Designing a minibinder for an AraC/XylS-type domain

The target is an AraC/XylS-type helix-turn-helix domain-containing protein from an Acidobacteriota bacterium. Its site is a helical surface where nonpolar side chains lie among charged ones. Every structure and binding effect described here is inferred by computation, not observed.

Target sequence: MSYDPRLLFAQICVHLDQTPARSLVDLSREFQVAARTIQGVVAEMTGGGKFTSFRDDILIARLTRLFLAQPNSPIKEISFELGYKSSRTFARAVRRAFGASPAELRKQIATDIAGQHAHRPRSAAAKTH

Starting binder, 63 residues: MILRLRRDENIYIEVEEDPDGERLAYVIDEEEAERKMSDPDVEPIPIELSNGSTLVILIRRLR

The predicted pose of the binder on its target:
Amino acid sequence: MSYDPRLLFAQICVHLDQTPARSLVDLSREFQVAARTIQGVVAEMTGGGKFTSFRDDILIARLTRLFLAQPNSPIKEISFELGYKSSRTFARAVRRAFGASPAELRKQIATDIAGQHAHRPRSAAAKTH
Amino acid sequence: MILRLRRDENIYIEVEEDPDGERLAYVIDEEEAERKMSDPDVEPIPIELSNGSTLVILIRRLR
Repeated sequence: MSYDPRLLFAQICVHLDQTPARSLVDLSREFQVAARTIQGVVAEMTGGGKFTSFRDDILIARLTRLFLAQPNSPIKEISFELGYKSSRTFARAVRRAFGASPAELRKQIATDIAGQHAHRPRSAAAKTH
Repeated sequence: MILRLRRDENIYIEVEEDPDGERLAYVIDEEEAERKMSDPDVEPIPIELSNGSTLVILIRRLR
């Protein structure tokens, strides 16, 4: 089957949204295309974006949706649902993508839900204190 | 003339599932995405990208 850049990009998006833990190598193997090809279609479709940054954005969006849908699920179970083999690998990925731990992200989302009419949650710890 | 300022901020992906559970995905343009989003059975999933644009995945609700 010949490679179609727009079709490949759409498949990358869906696979990353389902399982954000997938690496560039995993996708290259699954789609039977070179890793450089995947990087190229991501860059083309996102105006120069890097694969890792693109995956990180999808990870945080997917994780946010999961924390909203399952606010009381153990973080370990959520990490396995996203395809991570260990909580440590997951936490490193979330810290790279978001700048904080998964628990801190979930707490921030829970705080935003509790103050639903707050438009802009800031790093306003002093305000809440 | 650069069109990427506002119009290229969103990337739309349509996802179709056939009866066998296979997922097919397609990049679609904004006009087609707007038509698809008027369907109450279509759920838009926005994913905010760090470059300021939004990836929107359109998935038909099961049922």

The binder lays its strands across the target's F9, A10, C13, M45, F54 and I58, with D17, D57 and R65 alongside. Each trial makes substitutions in the best binder so far, called the reference. Substituted residues always belong to the binder, and the residues they touch to the target unless stated otherwise.

We begin with R4N/I11V/L49F/N51D. Loop residue R4 grazes E44 and M45, I11 meets F9 and M45, L49 lies against F54 and D57, and N51 hydrogen-bonds to the T46 backbone. Is the predicted effect on affinity enhancing, neutral or detrimental? Strongly detrimental. No reliable binding arrangement emerges. Phenylalanine may crowd the space beside F54, but any of the four changes could contribute.

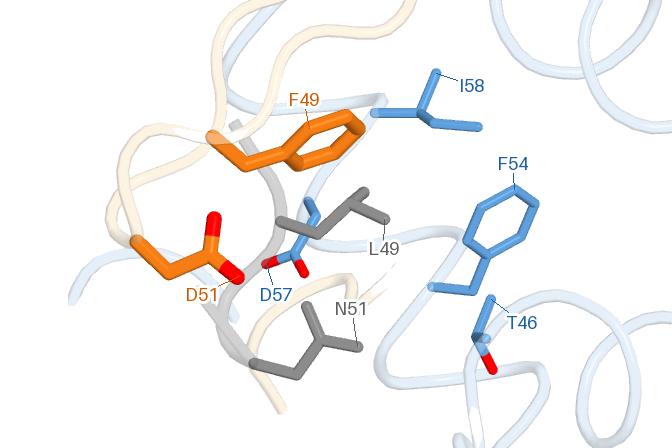
L49F and N51D near target T46, F54, D57 and I58, with old side chains gray, new ones orange and target residues blue. Dashes in these pictures mark polar contacts in a single prediction; the text goes by what most predictions agree on, which may be fewer bonds.

Next, I11K/I45R/L49Y replaces the strand residues touching F9 and M45, R65, and F54 and D57, respectively. Good idea or bad idea for binding? Bad idea; predicted binding drops sharply, and the binder cannot be placed with confidence. Lysine brings charge to a greasy patch and arginine may repel R65, both plausible costs.

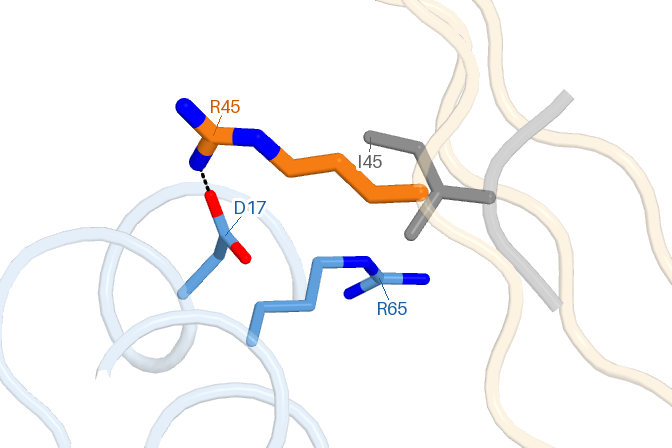
I45R with target D17 and R65.

Consider R23K/A25P/I57L. On the second strand, R23 touches Q18 and A25 touches A10, while I57 on the fourth meets D17. Is this variant a weaker or stronger partner? Stronger, the prediction says, and it becomes the reference. K23 has no lasting contact and L57 stays against D17, but P25 spans A10, Q11 and V14. Elsewhere, binder V15 reaches V14, L24 reaches L7, and Y26 hydrogen-bonds to D4. Proline's compact ring may fit this helix face well, though its share is not isolated.

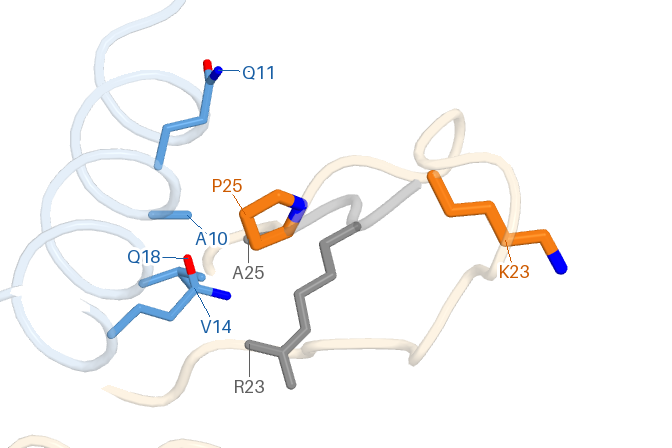
A25P and R23K with target A10, Q11, V14 and Q18.

In V27F/I45E/I47D, the outgoing V27 touches R6 and M45, I45 touches R65, and I47 covers I58 and A61. How should we classify the modelled effect? Severely detrimental. The binder shifts: F27 adds F9 and both acids form salt bridges with R65, but both also sit near the negative D17. Position 47 loses I58, and the contacts with L7 and D4 vanish. Repulsion and lost nonpolar contact probably outweigh the salt bridges.

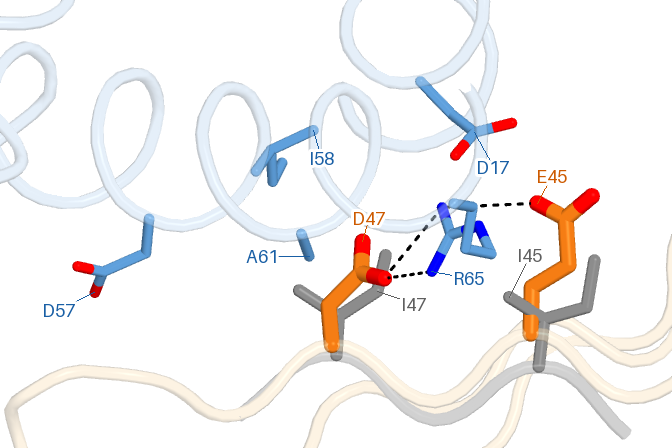
I47D and I45E with target D17, D57, I58, A61 and R65.

Now take I13M/L24R/S50D/L55H. I13 rests on F9, A10 and C13, L24 on L7, and L55 on C13 and F54, while S50 hydrogen-bonds to D57. Good or bad for binding? Bad, with a steep predicted fall and no dependable model of the complex. Aspartate could repel D57 where serine donated a hydrogen bond, and histidine may be too polar beside F54.

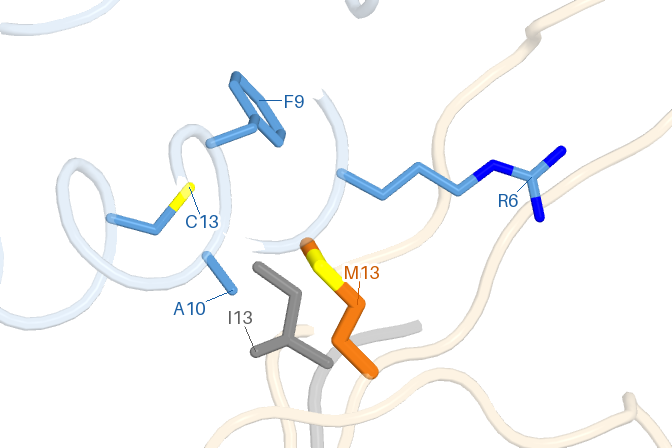
I13M with target R6, F9, A10 and C13.

L24A/P25E alters the second-strand neighbours that touch L7 and the A10, Q11 and V14 patch. Weaker partner or stronger? Much weaker, according to the model. A24 loses L7, E25 keeps only A10 and V14, and binder V15 and Y26 lose their contacts. A flexible acid may be a poor stand-in for proline here, although the alanine could share the blame.

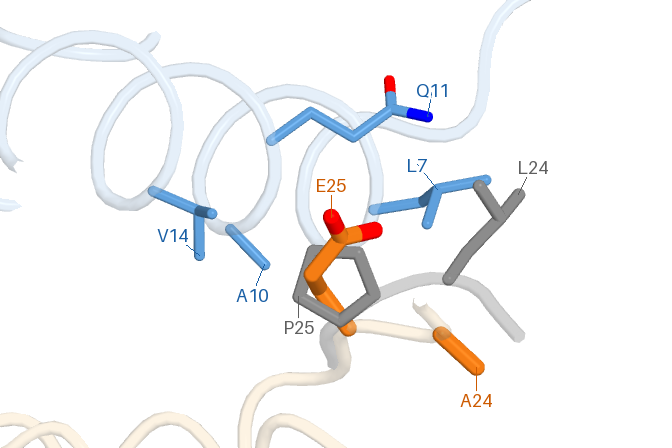
P25E and L24A with target L7, A10, Q11 and V14.

With I13V/L24Y, we again change the residue against F9, A10 and C13 and the one against L7. Does predicted affinity rise, hold or fall? It rises, and this pair joins the reference. V13 gives up C13, Y24 makes no persistent contact, and binder Y26 lets go of D4 and L7. Meanwhile I11 gains T46 and K23 gains V14. The sheet may settle differently, but the contacts do not clearly explain the gain.

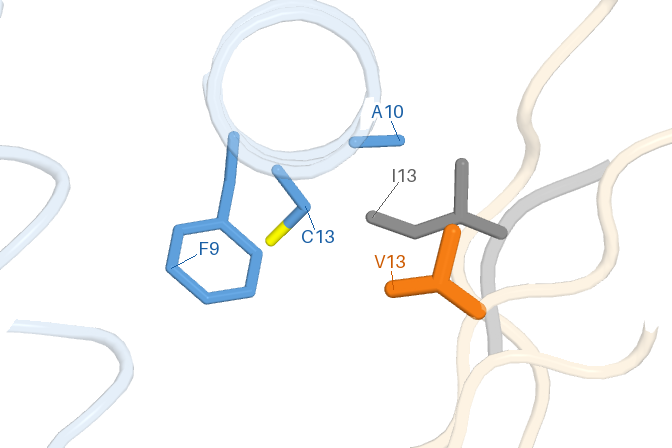
I13V with target F9, A10 and C13.

Turn to E9L/I28V/L55V. In the loops, E9 has no regular contact and I28 only brushes R6; on the fourth strand, L55 presses against C13 and F54. Is this a good idea? No, expected binding drops heavily. The loop contacts stay the same and binder L49 gains T46, but V55 touches F9 in place of C13 and F54. Valine is probably too short to fill leucine's space.

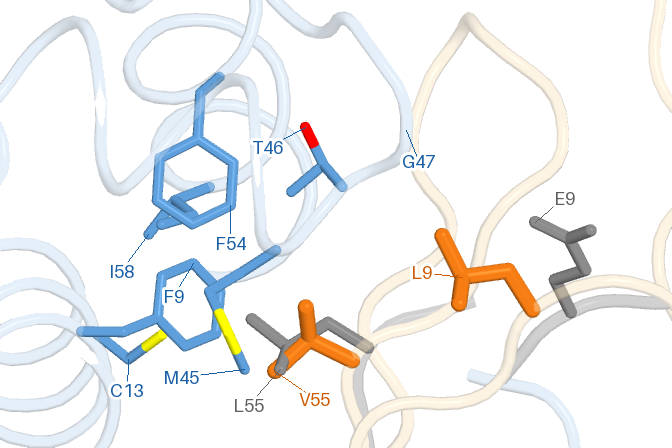
L55V and E9L with target F9, C13, M45, T46, G47, F54 and I58.

V27I/I45A/L55Y/L57P changes the residues meeting R6 and M45, R65, C13 and F54, and D17, in that order. Would it make a weaker or stronger partner? Far weaker, it appears from the prediction, which settles on no trustworthy arrangement. Proline removes a backbone hydrogen-bond donor and may disrupt the fourth strand, while tyrosine may overfill position 55.

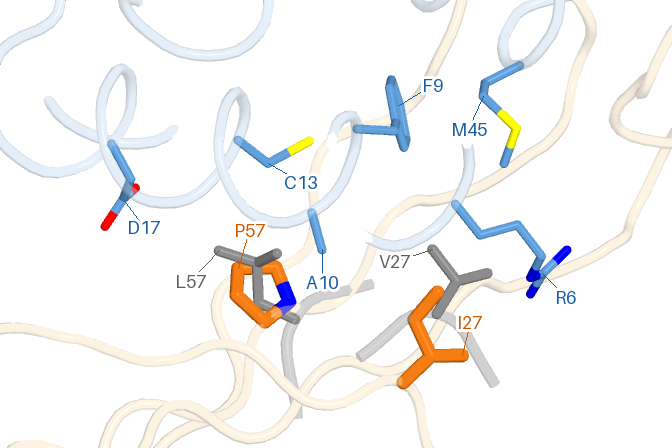
V27I and L57P with target R6, F9, A10, C13, D17 and M45.

D29S/L55V pairs a loop residue lacking stable contact with the leucine against C13 and F54. Enhancing, neutral or detrimental? Highly detrimental, as computed. S29 stays disengaged and V55 again trades C13 and F54 for F9; binder L5 gains M45 and L49 gains T46. The same lost contacts with different accompanying substitutions make L55V the likely cause.

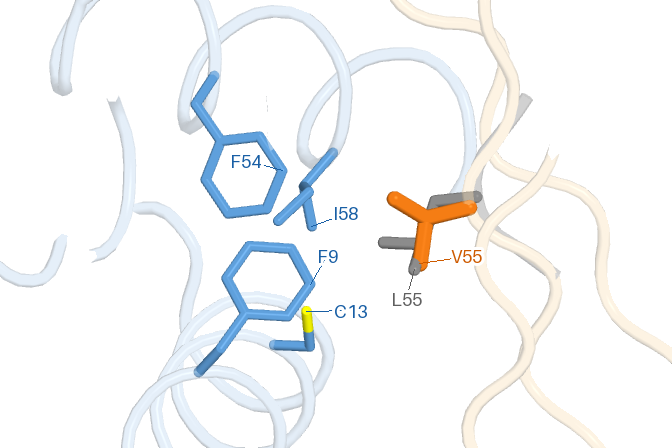
L55V with target F9, C13, F54 and I58.

What about E9L/Y12F, in a loop and the first strand, where neither old residue holds on to the target: good or bad? Neither, really. Predicted binding holds about steady, and the reference stays. Neither new residue engages the target, which suggests that E9L contributed little to the earlier loss.

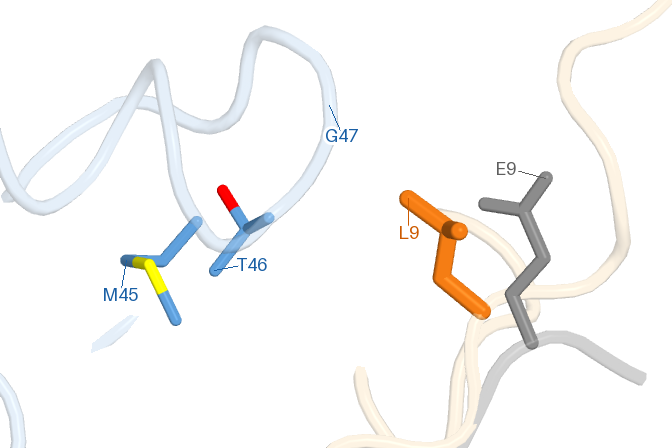
E9L with target M45, T46 and G47.

L49I/L57F exchanges the leucine against F54 and D57 and the leucine against D17. Stronger or weaker? Weaker, in the model. F57 adds C13, but I49 loses D57 and binder I47 loses I58. Isoleucine branches closer to the backbone than leucine, and that shape, or the larger ring at 57, may unseat the third strand.

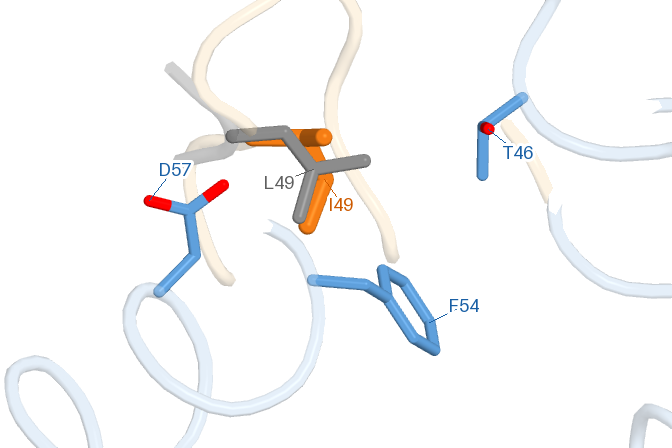
L49I with target T46, F54 and D57.

I45E/L49H changes the third strand where it meets R65 and where it meets F54 and D57. Which way does predicted affinity go? Sharply down, with no credible placement of the binder. Glutamate could pair with R65 but previously also came near D17, and histidine's polar ring may suit F54 poorly.

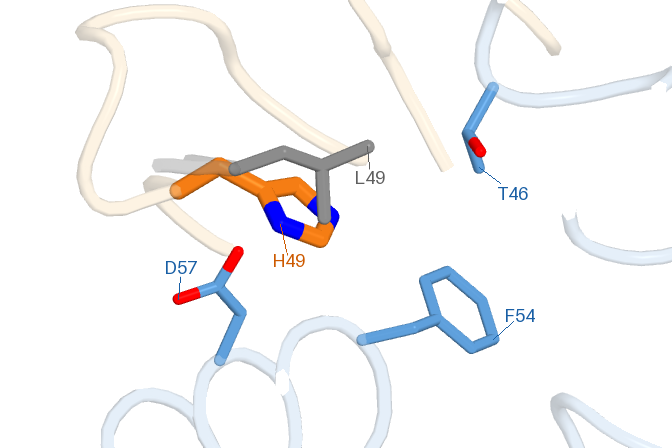
L49H with target T46, F54 and D57.

Now try E9L/E14Y/K36L/E48R. E9, first-strand E14 and helical K36 have no sustained target contact, and third-strand E48 just skims D57. Good idea or bad? Good idea; predicted affinity rises, and all four enter the reference. The contacts are essentially unchanged and do not explain it. Arginine may suit the neighbourhood of acidic D57 better than glutamate, but no salt bridge appears and no single substitution can be credited.

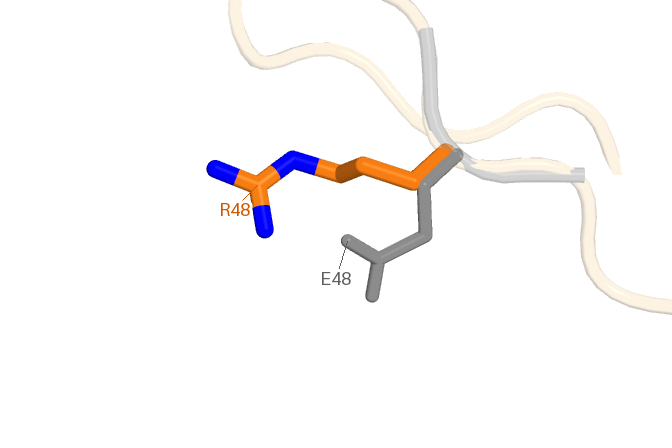
E48R, with no target residue near enough to be drawn.

In I11L/L57E, the old I11 lies against F9, M45 and T46, and L57 against D17. Is the variant a weaker or stronger partner? Weaker, the computation suggests. L11 keeps the same partners, while E57 puts a negative charge beside D17. Repulsion is the likeliest explanation.

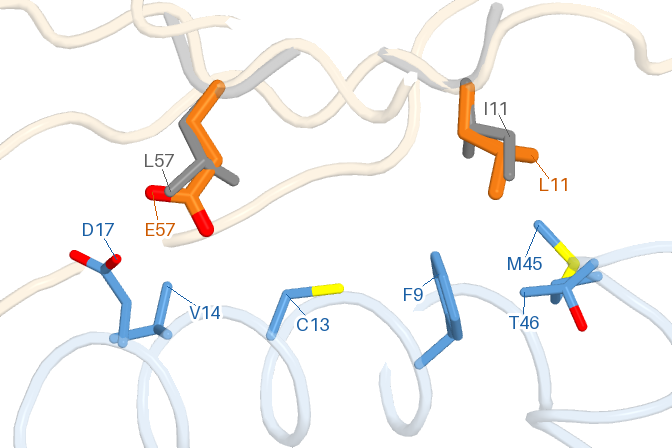
I11L and L57E with target F9, C13, V14, D17, M45 and T46.

K23R/S50A/L55Y replaces the lysine touching V14, the serine bonded to D57, and the leucine against C13 and F54. How would you classify its predicted effect? Strongly detrimental, with no convincing bound structure. Alanine lacks the hydroxyl that can bond to D57, and tyrosine may again be too bulky at 55.

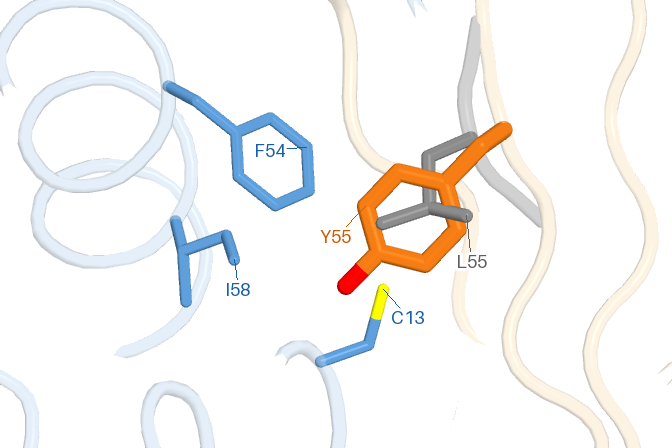
L55Y with target C13, F54 and I58.

The best design is therefore the reference that combines R23K/A25P/I57L, I13V/L24Y and E9L/E14Y/K36L/E48R. It is predicted to bind far better than the starting binder, with a confidently modelled interface.

Final binder: MILRLRRDLNIYVYVEEDPDGEKYPYVIDEEEAERLMSDPDVEPIPIRLSNGSTLVLLIRRLR

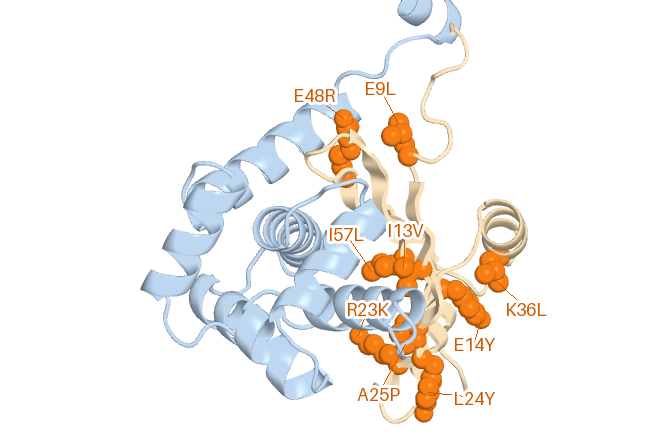
The final complex, with the target pale blue, the binder pale orange, and side chains that differ from the start as orange spheres.

So what does this target want? The predictions favor aliphatic side chains along the binder's strands: I11 against F9, M45 and T46, V27 against R6 and M45, I45 against R65, and I47 against I58 and A61. Compact V13, V15 and P25, together with K23, cover the patch formed by A10, Q11 and V14. Leucine is favored at 49 and 55, both against F54, since every trial replacing either fared worse, though always alongside other substitutions. Leucine also suits position 57 beside D17. In the loop, the predictions favor keeping S50 and N51 for their hydrogen bonds to D57 and the T46 backbone.

They argue against acids near D17 or D57, even where a salt bridge to R65 is on offer, against charge on the nonpolar patches, against rings at 49 or 55, and against shortening 55.